The binder covers a surface of an Ltp family lipoprotein from bacteria, where helices and their neighbouring loops present aromatic rings and a methionine among glutamines, serines and acidic side chains.

Target sequence: MTGFSRDGLIDQLSSPYGDGYDRDDATVAVDSLSVDWNEQAVRSARQYLEMSGFSCRGLIEQLSSDFGEKFTRSQATYGARQAGAC

Starting nanobody (VHH): QVQLQESGGGLVQAGGSLRLSCAASGSNFRIIYNGWYRQAPGKQRELLASIFAAGFILYADSVKDRFTISRDNAKNTVYLQINSLKPEDTAVYYCNSRIRGIPGGLEEYWGQGTQVTVSS

Modelled complex:
């Protein structure tokens, strides 16, 4: 059970706060995974709703923000709807 | 693995102010949530303020006019400004962070706490 986005995982693997991978290498590694990113957005949305009550718009912003989870807006919208915030 | 370190506590007279800091260190982490809590002797730990990575902020009603949470993403540090302090604010103040973990979901981390003592 997780909830990471493609871009969030790439960013975390290539983070400057440790011995991070080169960003191009991290991108290749993440793109080699067989992941349903819409399903990840649903999992992430449910995790946020357990922590706090979010409006539909607020949850989409948290899921898609560059400072948040970095899902695409389409993925974030799907996740928020499937989790019941929309 | 992430470590949280609070600082900024101490002894202050009633009416005074303190700025608490919580610095996160480690590798391969991304903080999606920060919370400040406190626990006085003989009482349950209570949530004071929360900030989510996209900027959504919540305050407990008991402190919303006196406390302000903020974060500095460049320093991986969250702050709690605590103003107009009262003797009943005396407690150990804890920071909490939740991060996106691999492969699990959210991982929760706590600091060791910083004592705030408000004299009358």

All structures and binding outcomes here are computed predictions, not experimental measurements. Residues are numbered sequentially, without an antibody numbering scheme.

At the outset, the nanobody's CDR1 loop reaches target Gln12, Tyr48 and Glu69, CDR2 lies against target Met51, Phe54 and Gln62, and CDR3 spans the target's N-terminal region and the helix bearing Gln47. Each variant is made from the best design so far, the incumbent, and judged against it.

## Variant 1: positions 29, 54 and 101

The variant with Phe29 to His, Ala54 to Gln and Gly101 to Ile is predicted to bind worse. Gln54 rests against target Glu61 and Gln62 but lacks alanine's backbone hydrogen bond to Gln62. His29 gives up faint contacts, and Ile101 only grazes target Gln12. The missing bond may matter, though no swap is isolated.

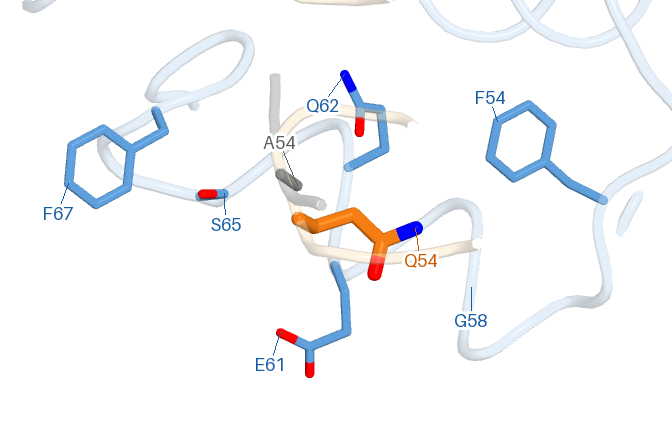
Ala54 to Gln near target Glu61 and Gln62, with the old side chain gray, the new one orange and target residues blue. These views use one predicted model apiece and draw its polar contacts as dashes; some don't hold up in repeat predictions, and the text doesn't count them.

## Variant 2: position 32

Ile32 to Met makes a tighter binder in the prediction, and is carried forward. Isoleucine lies against target Tyr48 and Met51; methionine keeps Tyr48 and reaches Gly68 and Glu69. The backbones of binder Met32 and Ala53 also gain hydrogen bonds to target Gln62, suggesting that the flexible, unbranched chain lets both loops settle better.

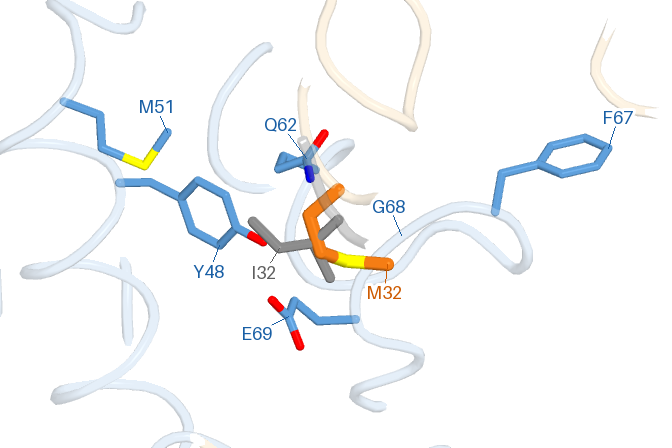
Ile32 to Met among target Tyr48, Met51, Gln62, Gly68 and Glu69.

## Variant 3: positions 56 and 58

The binder is altered by Phe56 to Ile and Leu58 to Asn. Its modelled grip tightens, and both swaps are kept. Ile56 retains the contact with target Phe54 and adds Gly58, where a compact side chain may fit more closely. Binder position 58 only brushes target Ser52 before and after. Either swap could be responsible.

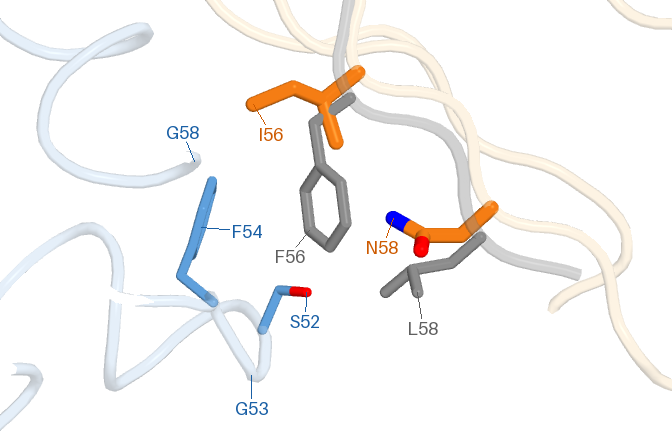
Phe56 to Ile and Leu58 to Asn beside target Ser52, Phe54 and Gly58.

## Variant 4: positions 27 and 104

For Ser27 to Arg with Gly104 to Asp, the computed result is a loss of binding. Where serine scarcely meets the target, Arg27 forms a salt bridge with its Asp19 and a hydrogen bond to its Gly18 backbone. Asp104, however, finds no lasting partner, and binder Arg30 loses target Gly8 and Gln12. The new charge pair apparently cannot repay these changes.

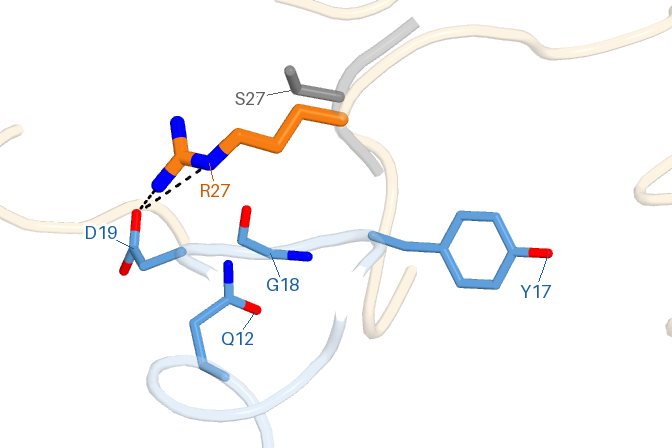
Ser27 to Arg near target Tyr17, Gly18 and Asp19.

## Variant 5: position 100

The Arg100 to Asn variant suffers a large loss of predicted affinity. Arginine lies on target Phe4, hydrogen-bonds to Ser44, Gln47 and, through its backbone, Gln12, and pairs with Glu69. Asparagine manages only a hydrogen bond to Glu69. A short, neutral amide seems to lack the reach and charge for this network.

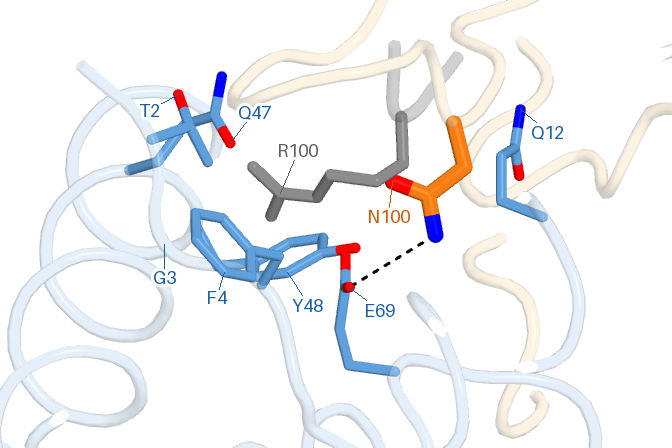
Arg100 to Asn among target Phe4, Gln12, Gln47 and Glu69.

## Variant 6: positions 33, 58 and 100

The variant with Tyr33 to Phe, Asn58 to Pro and Arg100 to Lys is expected to bind far worse. Contacts at binder positions 33 and 58 are unchanged. Lys100 keeps target Phe4 and the Glu69 salt bridge, but trades arginine's hydrogen bonds for a bond to the Gly3 backbone. Charge alone may be insufficient, although proline could also strain CDR2.

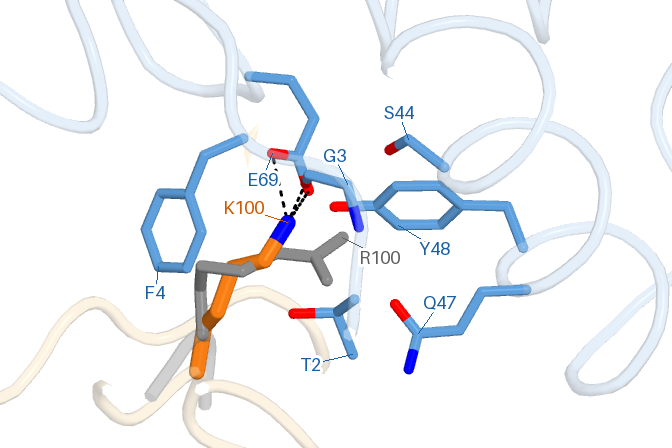
Arg100 to Lys among target Gly3, Ser44, Gln47 and Glu69.

## Variant 7: positions 53, 101 and 106

Ala53 to Ser, Gly101 to Glu and Leu106 to Phe together give a tighter predicted binder, the new incumbent. Ser53 preserves the backbone bond to target Gln62, while its hydroxyl bonds to Gln62 and the Phe67 backbone. Phe106 spreads over target Gln47, Tyr48 and Met51, where leucine covers only Tyr48. Glu101 hardly participates. Both the hydroxyl and the broader ring plausibly contribute.

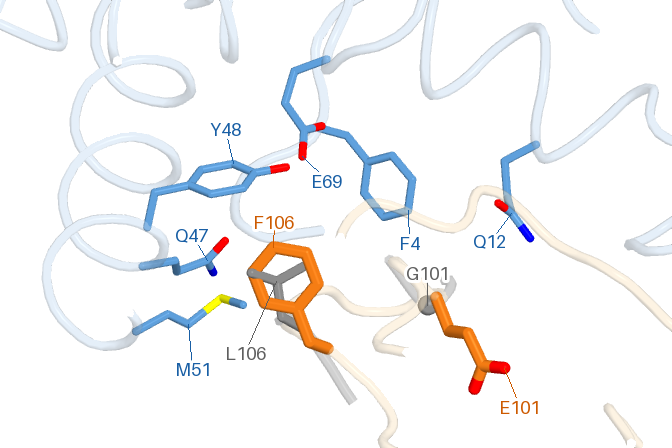
Leu106 to Phe and Gly101 to Glu with target Phe4, Gln47, Tyr48 and Met51.

## Variant 8: positions 52 and 104

The binder takes Phe52 to Asn and Gly104 to Ala. Its computed grip loosens greatly, and it cannot be placed reliably on the target. In the incumbent, Phe52 nestles among target Tyr48, Met51, Ser52, Phe54 and Gln62, while Gly104 is peripheral. Removing the ring from this largely nonpolar patch is the likelier cause.

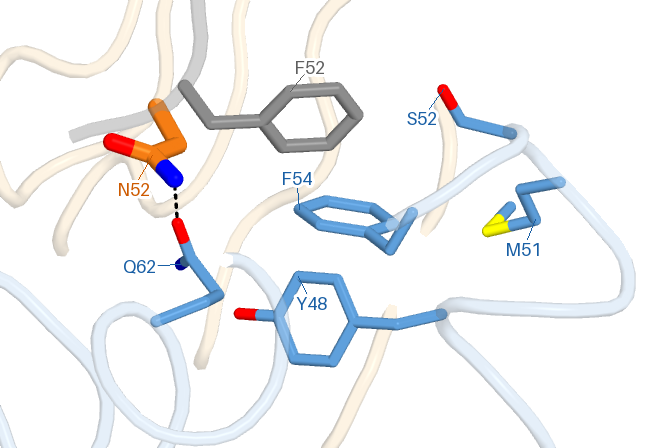
Phe52 to Asn with target Tyr48, Met51, Phe54 and Gln62.

## Variant 9: position 53

For Ser53 to Val, the prediction is weaker binding than the incumbent's. Valine touches target Phe67 but forfeits serine's hydrogen bonds to Gln62 and the Phe67 backbone. Nonpolar contact appears a poor exchange for those polar partners.

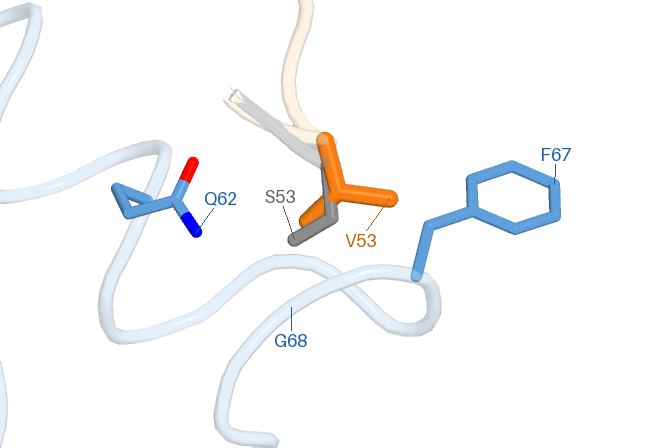
Ser53 to Val beside target Gln62, Phe67 and Gly68.

## Variant 10: position 53

The Ser53 to Tyr variant loses much of its modelled affinity. Tyrosine likewise exchanges the hydrogen bonds for contact with target Phe67. In addition, binder Met32 leaves target Tyr48, and binder Arg30 approaches the like-charged target Lys70. The ring probably holds its hydroxyl too far out and displaces neighbouring CDR1.

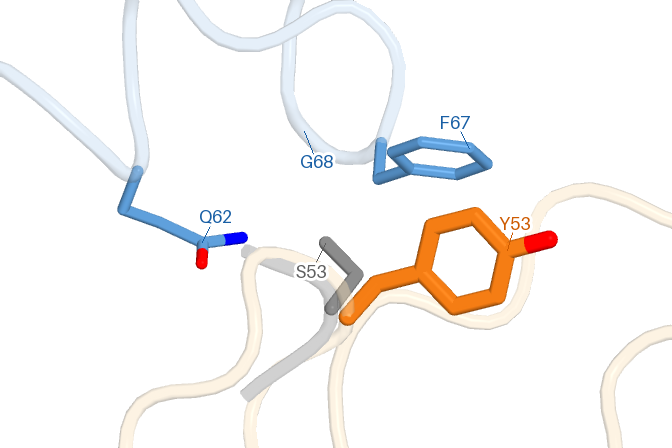
Ser53 to Tyr beside target Gln62, Phe67 and Gly68.

## Variant 11: positions 27 and 33

The variant with Ser27 to Asn and Tyr33 to Glu is computed to bind worse. Asn27 meets target Tyr17 more fully, but Glu33 nearly abandons target Met51, and binder Arg30 and Met32 lose contacts around target Gly68. A carboxylate suits methionine less than an aromatic ring does, which may explain the decline.

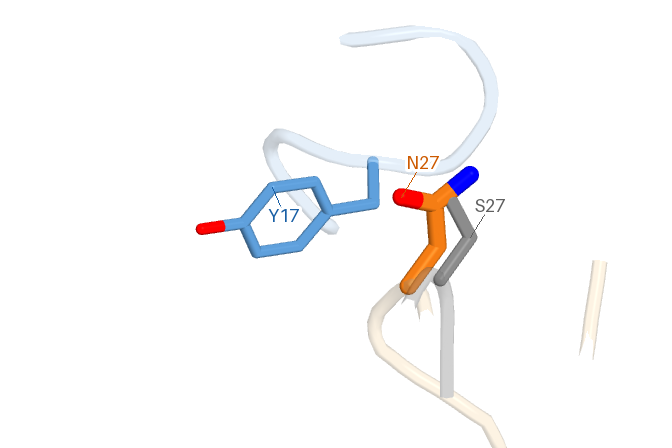
Ser27 to Asn next to target Tyr17.

## Variant 12: positions 30 and 56

Arg30 to Gly with Ile56 to Phe leaves predicted binding about level, and the incumbent stays. Glycine surrenders the salt bridge to target Glu69 and the hydrogen bond to the Gly68 backbone. Phe56 keeps target Phe54 and Gly58 but loses Gln62. New contacts, binder Phe29 with target Gln12 and binder Asn58 with target Ser52, may compensate.

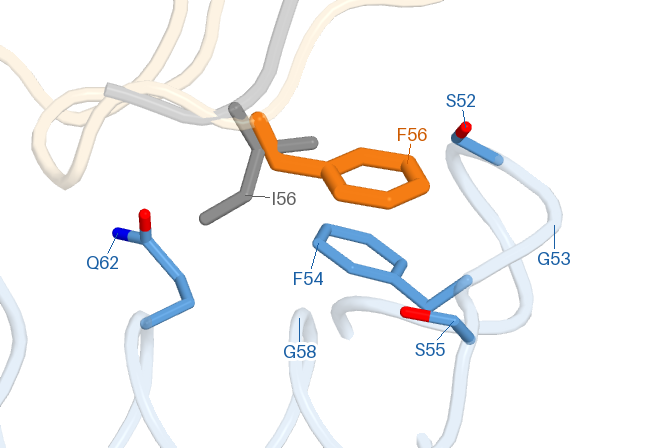
Ile56 to Phe near target Phe54, Gly58 and Gln62.

## Variant 13: positions 100 and 104

The binder is altered by Arg100 to Phe and Gly104 to Ala, and its expected grip weakens sharply. Phe100 lies against target Thr2, Phe4 and Gln12, but cannot reproduce arginine's bonds to Ser44, Gln47 and Glu69. Ala104 makes no stable contact. Bulk seems no substitute for polar bonding here, though the alanine may share the cost.

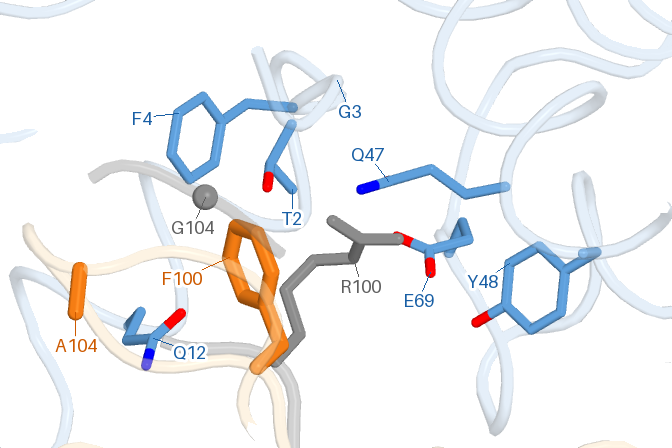
Arg100 to Phe and Gly104 to Ala with target Thr2, Phe4, Gln47 and Glu69.

## Variant 14: positions 54 and 100

For Ala54 to Gln with Arg100 to Val, the result is a large predicted loss of binding. No dependable bound arrangement emerges, so the new contacts are unknown. Valine cannot supply arginine's salt bridge or side-chain hydrogen bonds, and glutamine may disturb alanine's fit against target Glu61 and Gln62.

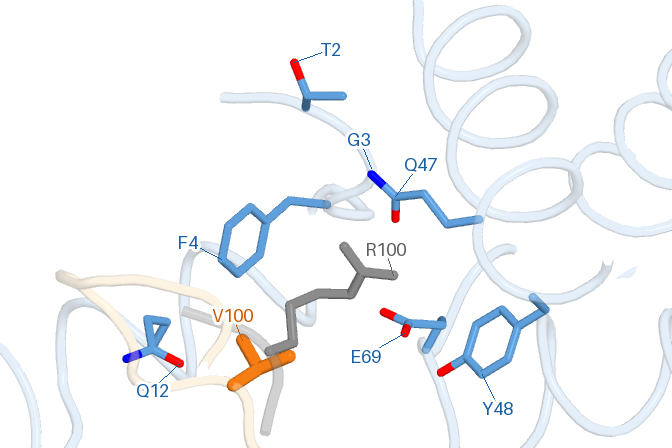
Arg100 to Val, laid onto the incumbent's pose, near target Phe4, Gln47 and Glu69.

## Variant 15: positions 98, 102 and 106

The variant with Arg98 to Tyr, Ile102 to Leu and Phe106 to Leu roughly keeps its computed affinity, and is not adopted. Tyr98 still covers target Met51, Leu102 holds target Phe4 and Leu9 but releases Gln12, and Leu106 retains only target Tyr48. Binder Asn28 gains a hydrogen bond to target Gln12, but the contacts do not fully explain why the reduced packing is tolerated.

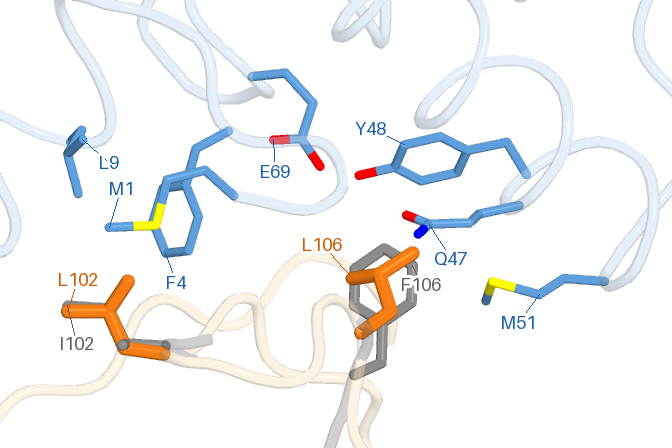
Ile102 to Leu and Phe106 to Leu with target Phe4, Leu9, Tyr48 and Met51.

## Variant 16: position 103

The Pro103 to Ile variant is predicted to bind about as well, so proline remains. Its main-chain hydrogen bond with target Thr2 disappears in the variant, and isoleucine finds no steady partner. That bond, near the end of the target chain, may be worth little.

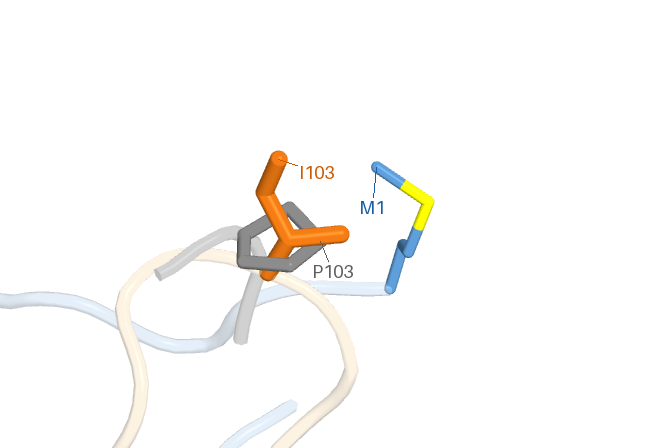
Pro103 to Ile near target Met1.

## Variant 17: positions 27 and 53

Ser27 to Met and Ser53 to Leu make a far looser binder in the model. Met27 gains contact with target Tyr17, while Leu53 rests on target Phe67 without serine's hydrogen bonds. As with tyrosine at this position, binder Arg30 nears target Lys70, which points to crowding by the larger side chain.

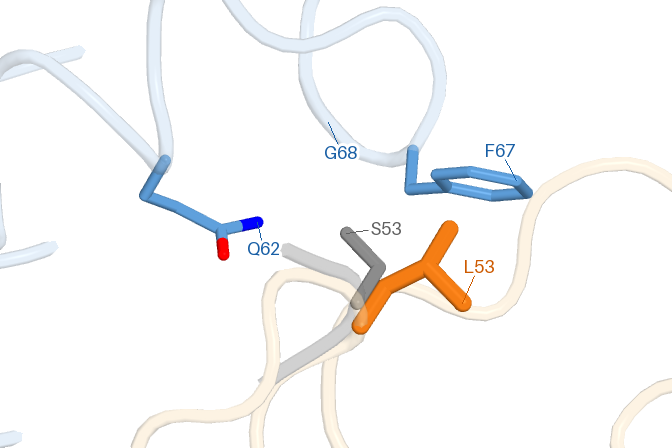
Ser53 to Leu beside target Gln62, Phe67 and Gly68.

## Variant 18: position 30

The binder takes Arg30 to Ser, and its predicted grip loosens. Serine loses the bonds to target Gly68 and Glu69, and binder Met32 and Ser53 shed contacts too. Glycine here, paired with Phe56, is tolerated and spares those neighbours, so the wider disturbance may matter more than the salt bridge itself.

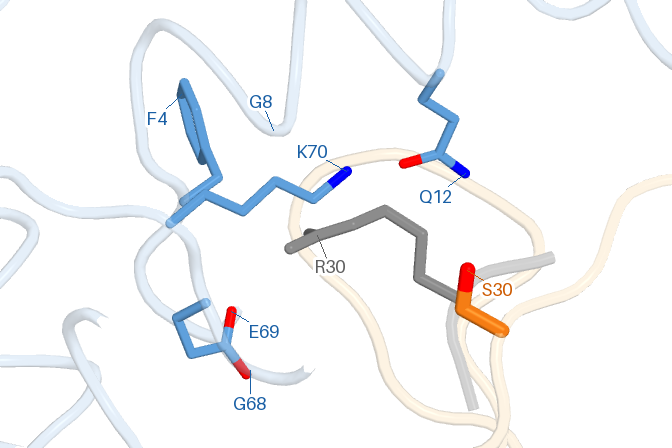
Arg30 to Ser near target Gly68, Glu69 and Lys70.

## The resulting interface

Variant 7 is the best design overall and is predicted to bind far better than the start. It carries Ile32 to Met, Ala53 to Ser, Phe56 to Ile, Leu58 to Asn, Gly101 to Glu and Leu106 to Phe.

Final sequence: QVQLQESGGGLVQAGGSLRLSCAASGSNFRIMYNGWYRQAPGKQRELLASIFSAGIINYADSVKDRFTISRDNAKNTVYLQINSLKPEDTAVYYCNSRIREIPGGFEEYWGQGTQVTVSS

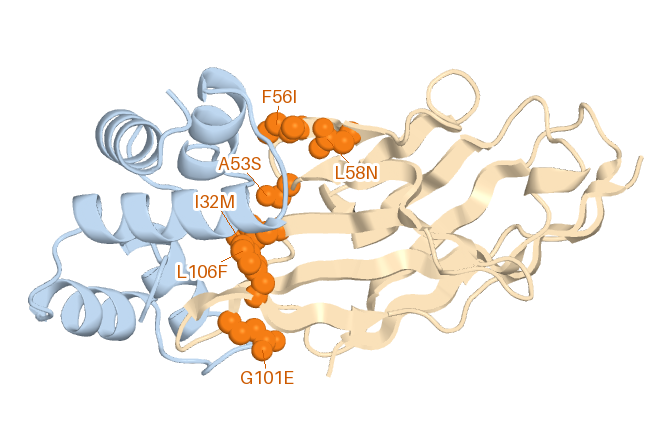
The final complex, with the target pale blue, the binder pale orange and side chains that differ from the start as orange spheres.

The predictions favor a binder with two polar anchors. Arginine at 100 joins target Ser44, Gln47 and Glu69, and a small hydrogen-bonding serine at 53 fits against target Gln62 and Phe67. Around them, they favor nonpolar cover for target Tyr48, Met51 and Phe54: a flexible methionine at binder position 32 and, judging from combined swaps, aromatic rings at 33 and 52. Binder positions 56, 102 and 106 appear to accept more than one hydrophobic shape, and arginine is preferred to serine at 30.

The changes to avoid are replacing Arg100, even with lysine, putting branched or bulky side chains at 53, and making the aromatic positions small and polar or acidic. Variants that add peripheral contacts from position 27 show no predicted gain alongside their other swaps, so such contacts should not be counted on to offset losses elsewhere.